Mutants of a minibinder directed at a DUF2283 domain-containing protein

The target is a DUF2283 domain-containing protein.

Target sequence: MNMRNLSRSTVLETVTRPYSVIDGKYGRRIAQKVYGDHLVRVAFEEHEDHLLIVTAYPSKPKAVSGGVQMMIKYFKDIDILNIELHEGEFGYSEEIAEGVIFDISQEGEILSIEVLDVAKKFRKPAVERVFEKYVARAPQTMV

Starting binder sequence: QKEEEEWKQNAAKLYLVAKILLELGNGGKMSESLQKKFNELKDAAESGTPPSDEEMQKKFADFIKELFKQ

Structure prediction before any mutation:
């Protein structure tokens, strides 16, 4: 189970008492719960006799003061790509494809995109090449 | 107008994200249907009359669905 700086109780709270659950028509369900200025997301699979926690992580819908900047982050330890597009007040999240989550503002704008299981979806050399090309180059684009 | 400039900037961002994800997913190779959706994003982002944010987001979402369908 991949947990990034999250307590076990936080993960359990998110799964058992979520603010919302993104439906699992893509073979996974994603429970999420608001904790202050961020969300906690827990991707899990429902099996006949247990729940399998696939990954759990904090996710921050973008609220960036001072501008409209794109930021691309790859969280190597939990294999998640985060693309922050726009600032705004968080409204809801939608999984639009397997492991691809849009965070949508109350005004309907895409705030961020999270891609889970990047290494499974993409070949590892392509990931490294893309990050060399797009992330290390710009001072305002962070890894 | 200022609103159109913001739409142009948003369209350019979504098109850039689409290019990044396409390169990650297929090394740039595309089926005919994915190519059509990608070209819609490119044409919209490069248009002198940019689409609204809502229209651009719909095109982008359709591209993402097609990209990960494969």
């Amino acid at each position: 189970m991949n947990m990034r700086n999250l307590s076990r109780s936080t993960v359990l709270e998110t799964v058992t008492r979520p603010y919302s659950v993104i439906d699992g028509k893509y073979g996974r369900r994603i429970a999420q719960k608001v904790y202050g200025d961020h969300l906690v997301r827990v991707a899990f699979e429902e099996h006949e006799d247990h729940l399998l926690i696939v990954t759990a992580y904090p996710s921050k819908p973008k609220a960036v003061s001072g501008g409209v900047q794109m930021m691309i982050k790859y969280f190597k330890d939990i294999d998640i790509l985060n693309i922050e597009l726009h600032e705004g007040e968080f409204g809801y999240s939608e999984e639009i494809a397997e492991g691809v989550i849009f965070d949508i503002s109350q005004e309907g704008e895409i705030l961020s995109i999270e891609v889970l299981d990047v290494a499974k979806k993409f070949r590892k050399p392509a990931v490294e090449r893309v990050f060399e090309k797009y992330v290390a180059r710009a001072p305002q684009t962070m890894v | 107008q200022k609103e159109e400039e913001e739409w142009k900037q948003n369209a350019a961002k979504l098109y850039l994200v689409a290019k990044i994800l396409l390169e990650l997913g297929n090394g740039g190779k595309m089926s005919e249907s994915l190519q059509k959706k990608f070209n819609e994003l490119k044409d919209a982002a490069e248009s002198g009359t940019p689409p609204s944010d809502e229209e651009m987001q719909k095109k982008f979402a359709d591209f993402i669905k097609e990209l990960f369908k494969q």

All structures and binding effects described here are computed, and none has been measured.

Under L21->F, the predicted affinity of the binder moves upward. In helix 1, L21 only grazes the target's L81, I83 and F122, whereas phenylalanine rests against I83, V115 and F122. The larger ring probably fills hydrophobic space that leucine leaves open. This mutant becomes the running best.

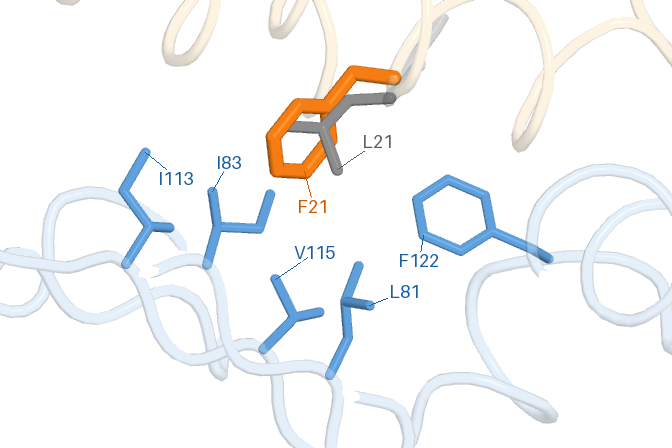
L21->F near target L81, I83, V115 and F122, with the old side chain in gray, the new one in orange and target residues in blue. Each close-up shows one of several predicted models, with close polar atoms joined by dashes; the text goes by what most predictions agree on, which may be fewer bonds.

The L16->F/I20->V variant is predicted to bind the target about as well as the running best. Both helix 1 positions keep their partners, target M70 and Y134 for position 16 and Y134 for position 20. One side chain grows and the other shrinks, but both stay hydrophobic, which may be why little changes. Neither mutation is kept.

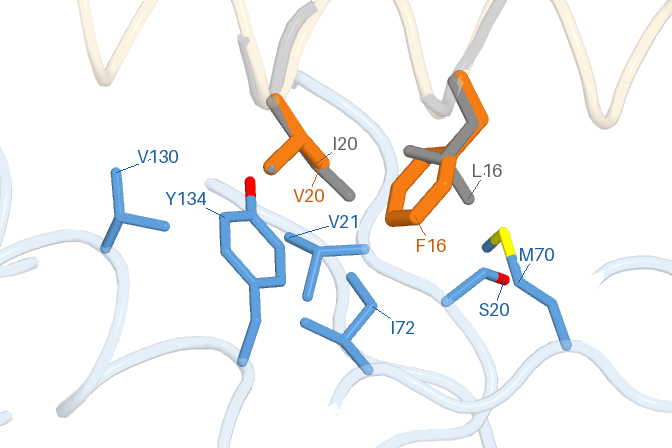
L16->F/I20->V near target M70, I72 and Y134, with the old binder laid onto the new pose.

With K13->Y/Q57->E/F68->L, the modelled complex seems far more loosely bound. In helix 1, Y13 preserves the lysine's hydrogen bond to the backbone of target L85 but trades M70 for H86. In helix 3, Q57 had hydrogen-bonded to the backbone of target G108 and I110; glutamate loses these bonds, meets F102 and brings its negative charge close to target E94. L68 retains the target's K121 and F122 but no longer reaches A97 and V100. Any of these changes could contribute, and all three mutations are dropped.

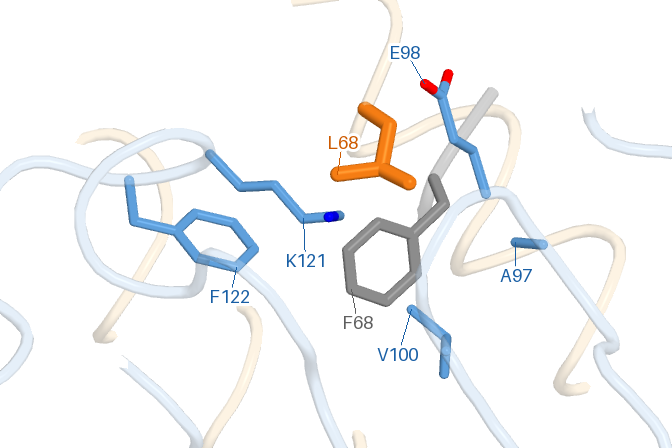
F68->L near target A97, V100, K121 and F122.

Relative to the running best, I20->S makes the predicted interaction weaker. Isoleucine lies against target Y134, while serine holds no steady contact, and the salt bridge from binder E23 to target K133 also disappears. Since valine kept the Y134 contact, serine is probably too small and polar to cover the ring. I20 stays.

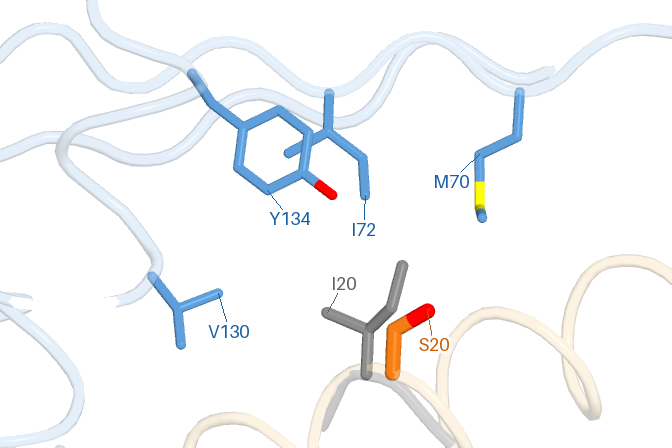
I20->S near target M70, I72, V130 and Y134.

Under N26->F/Q57->F, the computed affinity moves sharply downward. Loop position 26 has no lasting contact with the target as either residue. F57 settles against target F102, I104 and I110, but its side chain cannot form the glutamine's hydrogen bonds to the G108 and I110 backbone. The added hydrophobic contact apparently does not make up for them, although an effect of F26 cannot be excluded. The mutant is discarded.

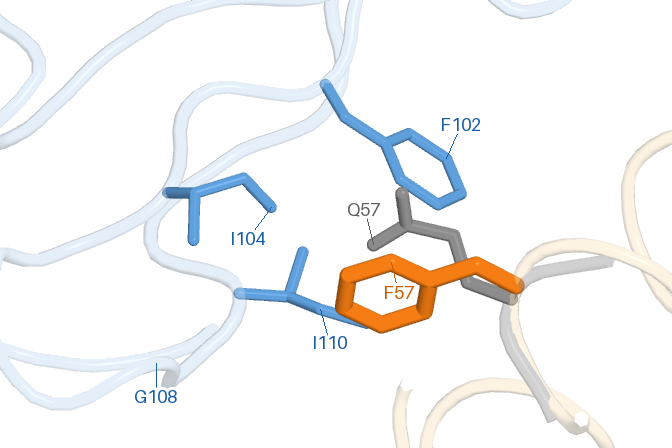
Q57->F near target F102, I104, G108 and I110, with the old binder laid onto the new pose.

The A61->G variant is expected to bind about as well as the running best. Alanine and glycine at this helix 3 position both only skim target I96 and F102, so removing the methyl group seems to cost the interface little. A61 is retained.

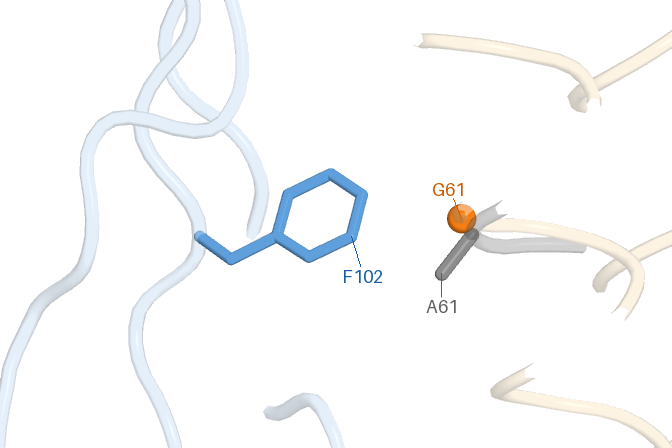
A61->G beside target F102.

With N26->D/K65->W/F68->E, the predicted complex seems more loosely bound. Binder D26 gains a salt bridge to target R129, and E68 gains one to K121. However, position 68 gives up the ring's nonpolar contacts with target A97, V100, K121 and F122, and W65, also in helix 3, loses the lysine's contact with I96. The binder shifts, and its Q57 no longer bonds to target G108. The new charge pairs appear to be poor compensation, and none of the mutations is kept.

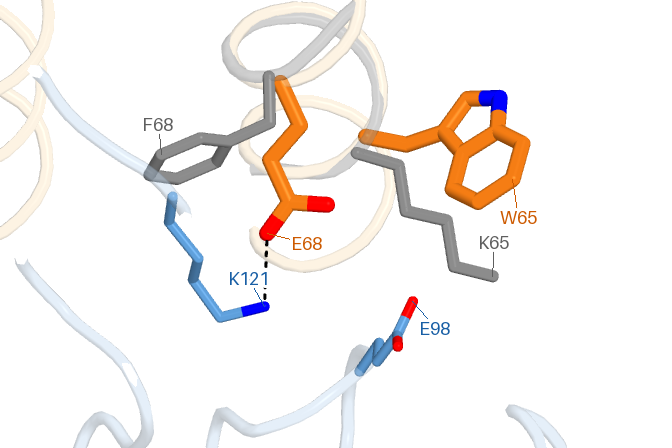
F68->E/K65->W near target E98 and K121, with the old binder laid onto the new pose.

Relative to the running best, Q9->M/E23->H weakens the modelled interaction. Position 9 in helix 1 makes no steady contact before or after. Farther along that helix, E23 forms a salt bridge with target K133, whereas histidine merely brushes A126 and V130. Losing the negative charge is a plausible cause, though it is not isolated, and binder Q57 also loses its bond to target G108. The running best is unchanged.

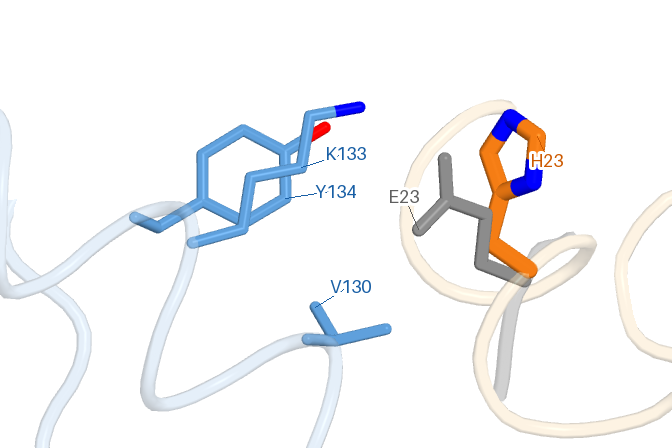
E23->H near target V130, K133 and Y134.

Under L24->Y/Q57->G/A61->L/K65->A, the predicted affinity falls steeply. The binder cannot be placed reliably on the target, so only the former contacts can be read. L24 in helix 1 sat among target F122, V127 and V130, where tyrosine may be too bulky. In helix 3, glycine removes the side chain that bonded to the target backbone, leucine enlarges a position close to target I96 and F102, and alanine shortens one that touched I96. The cause cannot be assigned, and all four are dropped.

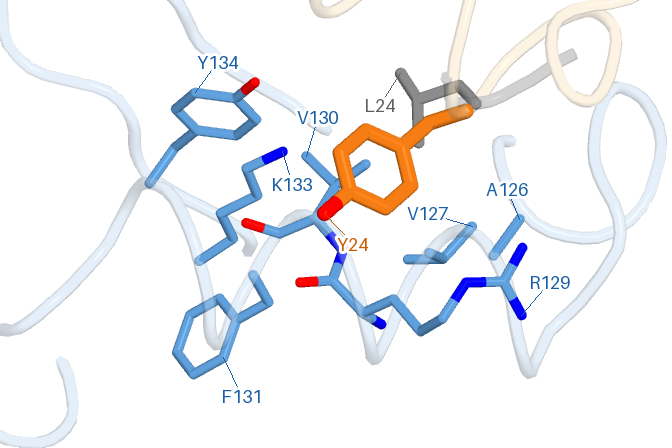
L24->Y near target V127, V130, F131 and Y134, with the variant laid onto the earlier design's pose.

The Q9->D/D53->M variant is predicted to bind the target better. D53 in helix 3 had placed a negative charge near target E109, and the uncharged methionine lies against that glutamate instead. Binder D9 makes only glancing contact with target H86, while binder K13 moves its side-chain contact from L85 to H86. Relief of charge repulsion is the likeliest explanation, although D9 may share in the gain. Both mutations enter the running best.

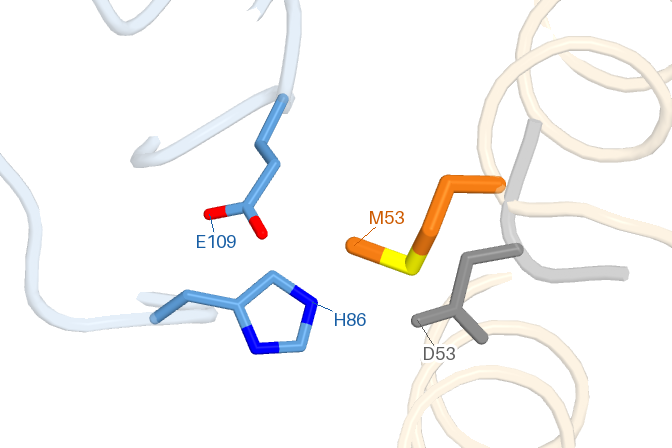
D53->M near target H86 and E109.

With L24->V/Q57->L, the computed complex seems less tightly bound. V24 keeps target F122 and V130 and exchanges V127 for F131. L57 touches target F102 but, like glutamate and phenylalanine before it, makes no hydrogen bond to the G108 or I110 backbone. The binder shifts and loses the bond from its N10 to target H86. This again suggests that Q57 helps fix the pose, though the shorter V24 may also matter. Neither mutation is kept.

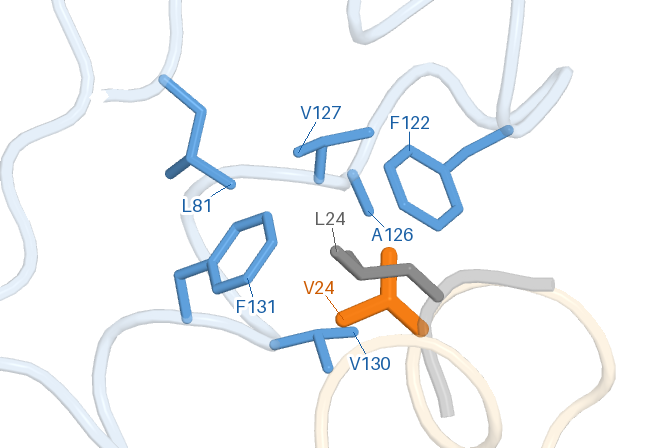
L24->V near target F122, V127, V130 and F131.

Relative to the running best, F68->T makes the predicted interaction much weaker. Threonine keeps no steady hold on the patch formed by target A97, V100, K121 and F122. The binder changes position, and even helix 1 loses contacts, including those of K13 with target M70 and L16 with target Y134. This single mutation suggests that a large nonpolar side chain at the end of helix 3 steadies the whole interface. F68 stays.

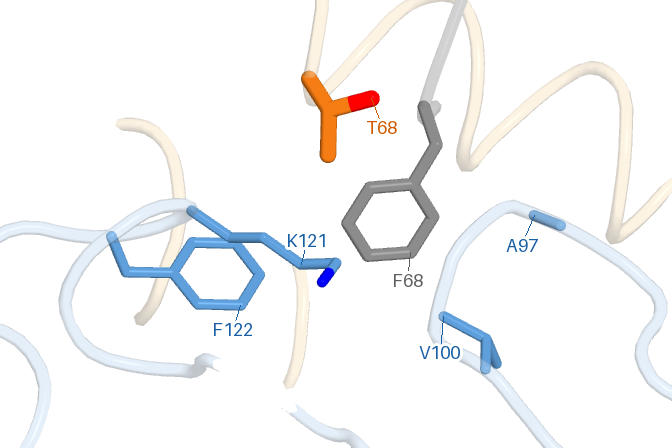
F68->T near target A97, V100, K121 and F122.

Under V17->T/E23->D/D62->E/L67->F, the modelled affinity moves upward. In helix 3, F67 reaches target F122, which leucine did not steadily touch, and position 62 remains out of contact. In helix 1, T17 keeps target I83 but lets go of M70. D23 preserves the salt bridge to target K133 and the hydrogen bond to Y134, with less nonpolar contact to that ring. The new aromatic pairing is a reasonable source of the gain, but no mutant tests it alone. All four mutations are carried forward.

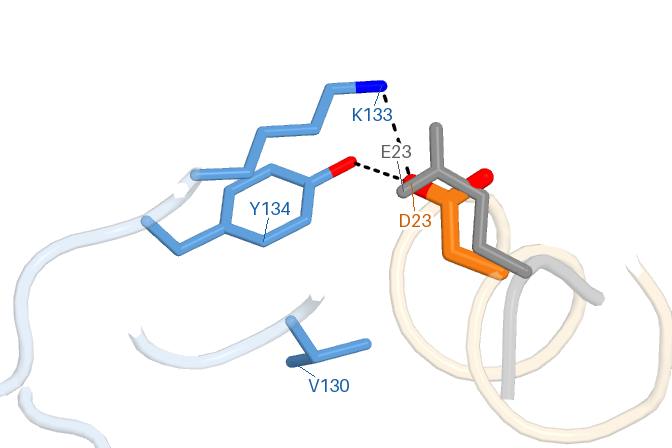
E23->D near target V130, K133 and Y134.

The L16->V/N26->G/F68->M variant is expected to bind better than the running best. M68 covers the same target residues as phenylalanine, A97, V100, K121 and F122, so length and nonpolar character appear to suffice without a ring. V16 keeps target M70 but loses Y134, and G26 sits at the fringe of A126 and R129. Elsewhere, binder F21 trades target I83 for V100, L24 gains target V118, and A61 replaces I64 against target F102. The surfaces may fit more closely, but the contacts single out no one mutation. This mutant becomes the running best.

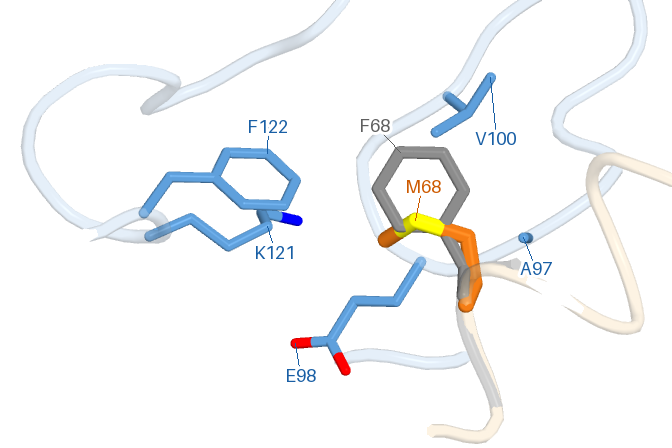
F68->M near target A97, V100, K121 and F122.

With K19->Q/I64->V, the predicted complex seems just as tightly bound. Position 19 in helix 1 only grazes target Y134, with or without its charge. In helix 3, valine reaches target I96 and V100 as isoleucine does. The contacts are essentially unchanged, and the mutations are not adopted.

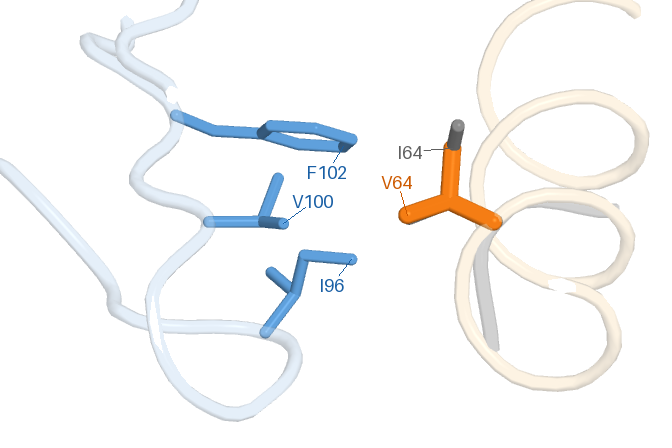
I64->V near target I96, V100 and F102.

Relative to the running best, E54->A/I64->V makes the computed interaction neither stronger nor weaker. Position 54 in helix 3 has no steady partner either way, and V64 again meets target I96 and V100. Together with the previous mutant, this suggests that either branched hydrophobic residue serves at position 64. The running best stands.

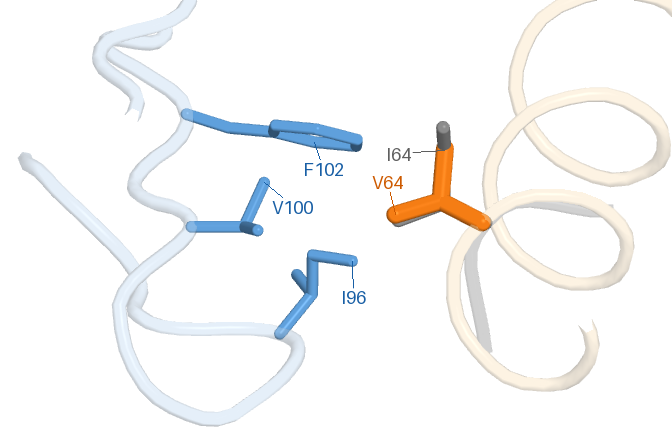
I64->V, from the mutant that also carries E54->A, near target I96, V100 and F102.

Under T17->L/I20->W, the predicted affinity drops markedly. Both side chains touch more of the target: L17 adds M70 and L85 to I83, and W20 adds L81 and V130 to I72 and Y134. Meanwhile binder K13 loses side-chain contact with target L85, F21 moves from target V100 to I83, and L24 loses target V118. The extra bulk may prop helix 1 out of its closer fit, so that more contact at these positions need not mean a better interface. Both mutations are dropped.

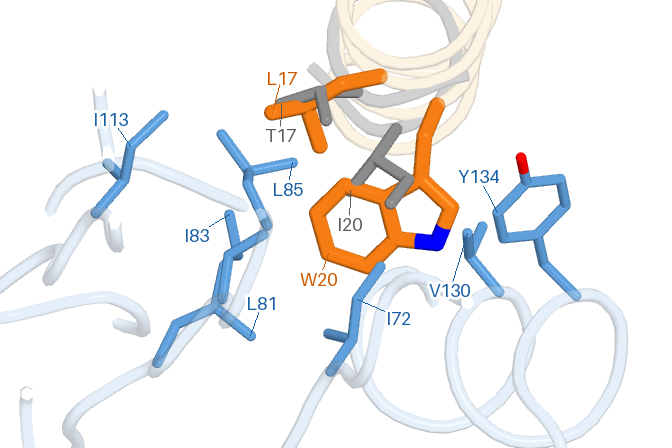
I20->W/T17->L near target I72, L81, I83, L85, V130 and Y134.

The K13->E/V16->T/D23->L/F67->G variant is predicted to bind the target far worse. E13 still touches target M70 and L85, but it loses H86 and the lysine's hydrogen bonds to the V68 and L85 backbone, whose carbonyls need a donor that glutamate lacks. L23 lies against target Y134 without the hydrogen bond to it or the salt bridge to K133. G67 abandons target F122, while T16 keeps M70. Several interactions vanish together, so their separate costs are unknown. The mutant is discarded.

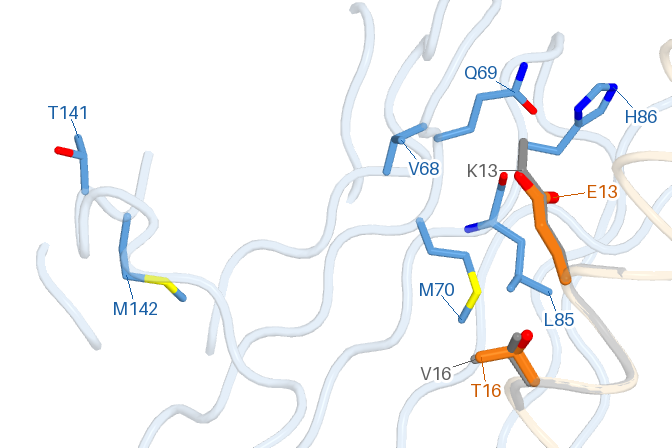
K13->E/V16->T near target V68, M70, L85 and H86.

The best design overall carries Q9->D/L16->V/V17->T/L21->F/E23->D/N26->G/D53->M/D62->E/L67->F/F68->M. It is predicted to bind far better than the starting binder, and its interface is modelled with confidence.

Final binder sequence: QKEEEEWKDNAAKLYVTAKIFLDLGGGGKMSESLQKKFNELKDAAESGTPPSMEEMQKKFAEFIKEFMKQ

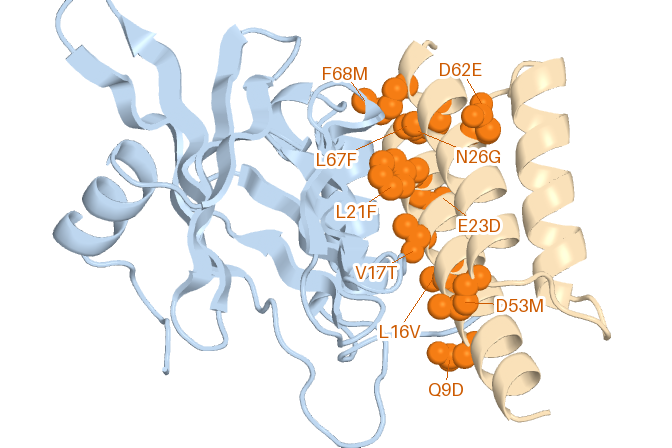
The whole final complex, with the target in pale blue, the binder in pale orange and side chains that differ from the start as orange spheres.

Against this target, the predictions favor a closely fitted hydrophobic face on helices 1 and 3. Binder position 21 prefers phenylalanine to leucine and lies against target V100 and V115 in the final design. Position 68 needs a long nonpolar side chain, methionine or phenylalanine, across target A97, V100, K121 and F122. Position 20 suits a medium hydrophobic residue beside target I72 and Y134, and position 64 accepts isoleucine or valine against I96 and V100. Binder L24 and F67 share target F122, and binder F60, never varied, covers F102 and I113.

The favored polar contacts rest on mutants with several changes and are less certain individually. They are glutamine at binder position 57 for the target's G108 and I110 backbone, lysine at 13 for the V68 and L85 backbone, and an acidic residue at 23 for K133 and Y134. Every mutant that replaces Q57 fares worse in the models. The predictions also argue against a negative charge at position 53 beside target E109, small polar residues at 20 or 68, combined extra bulk at 17 and 20, and giving up hydrophobic contact for new salt bridges.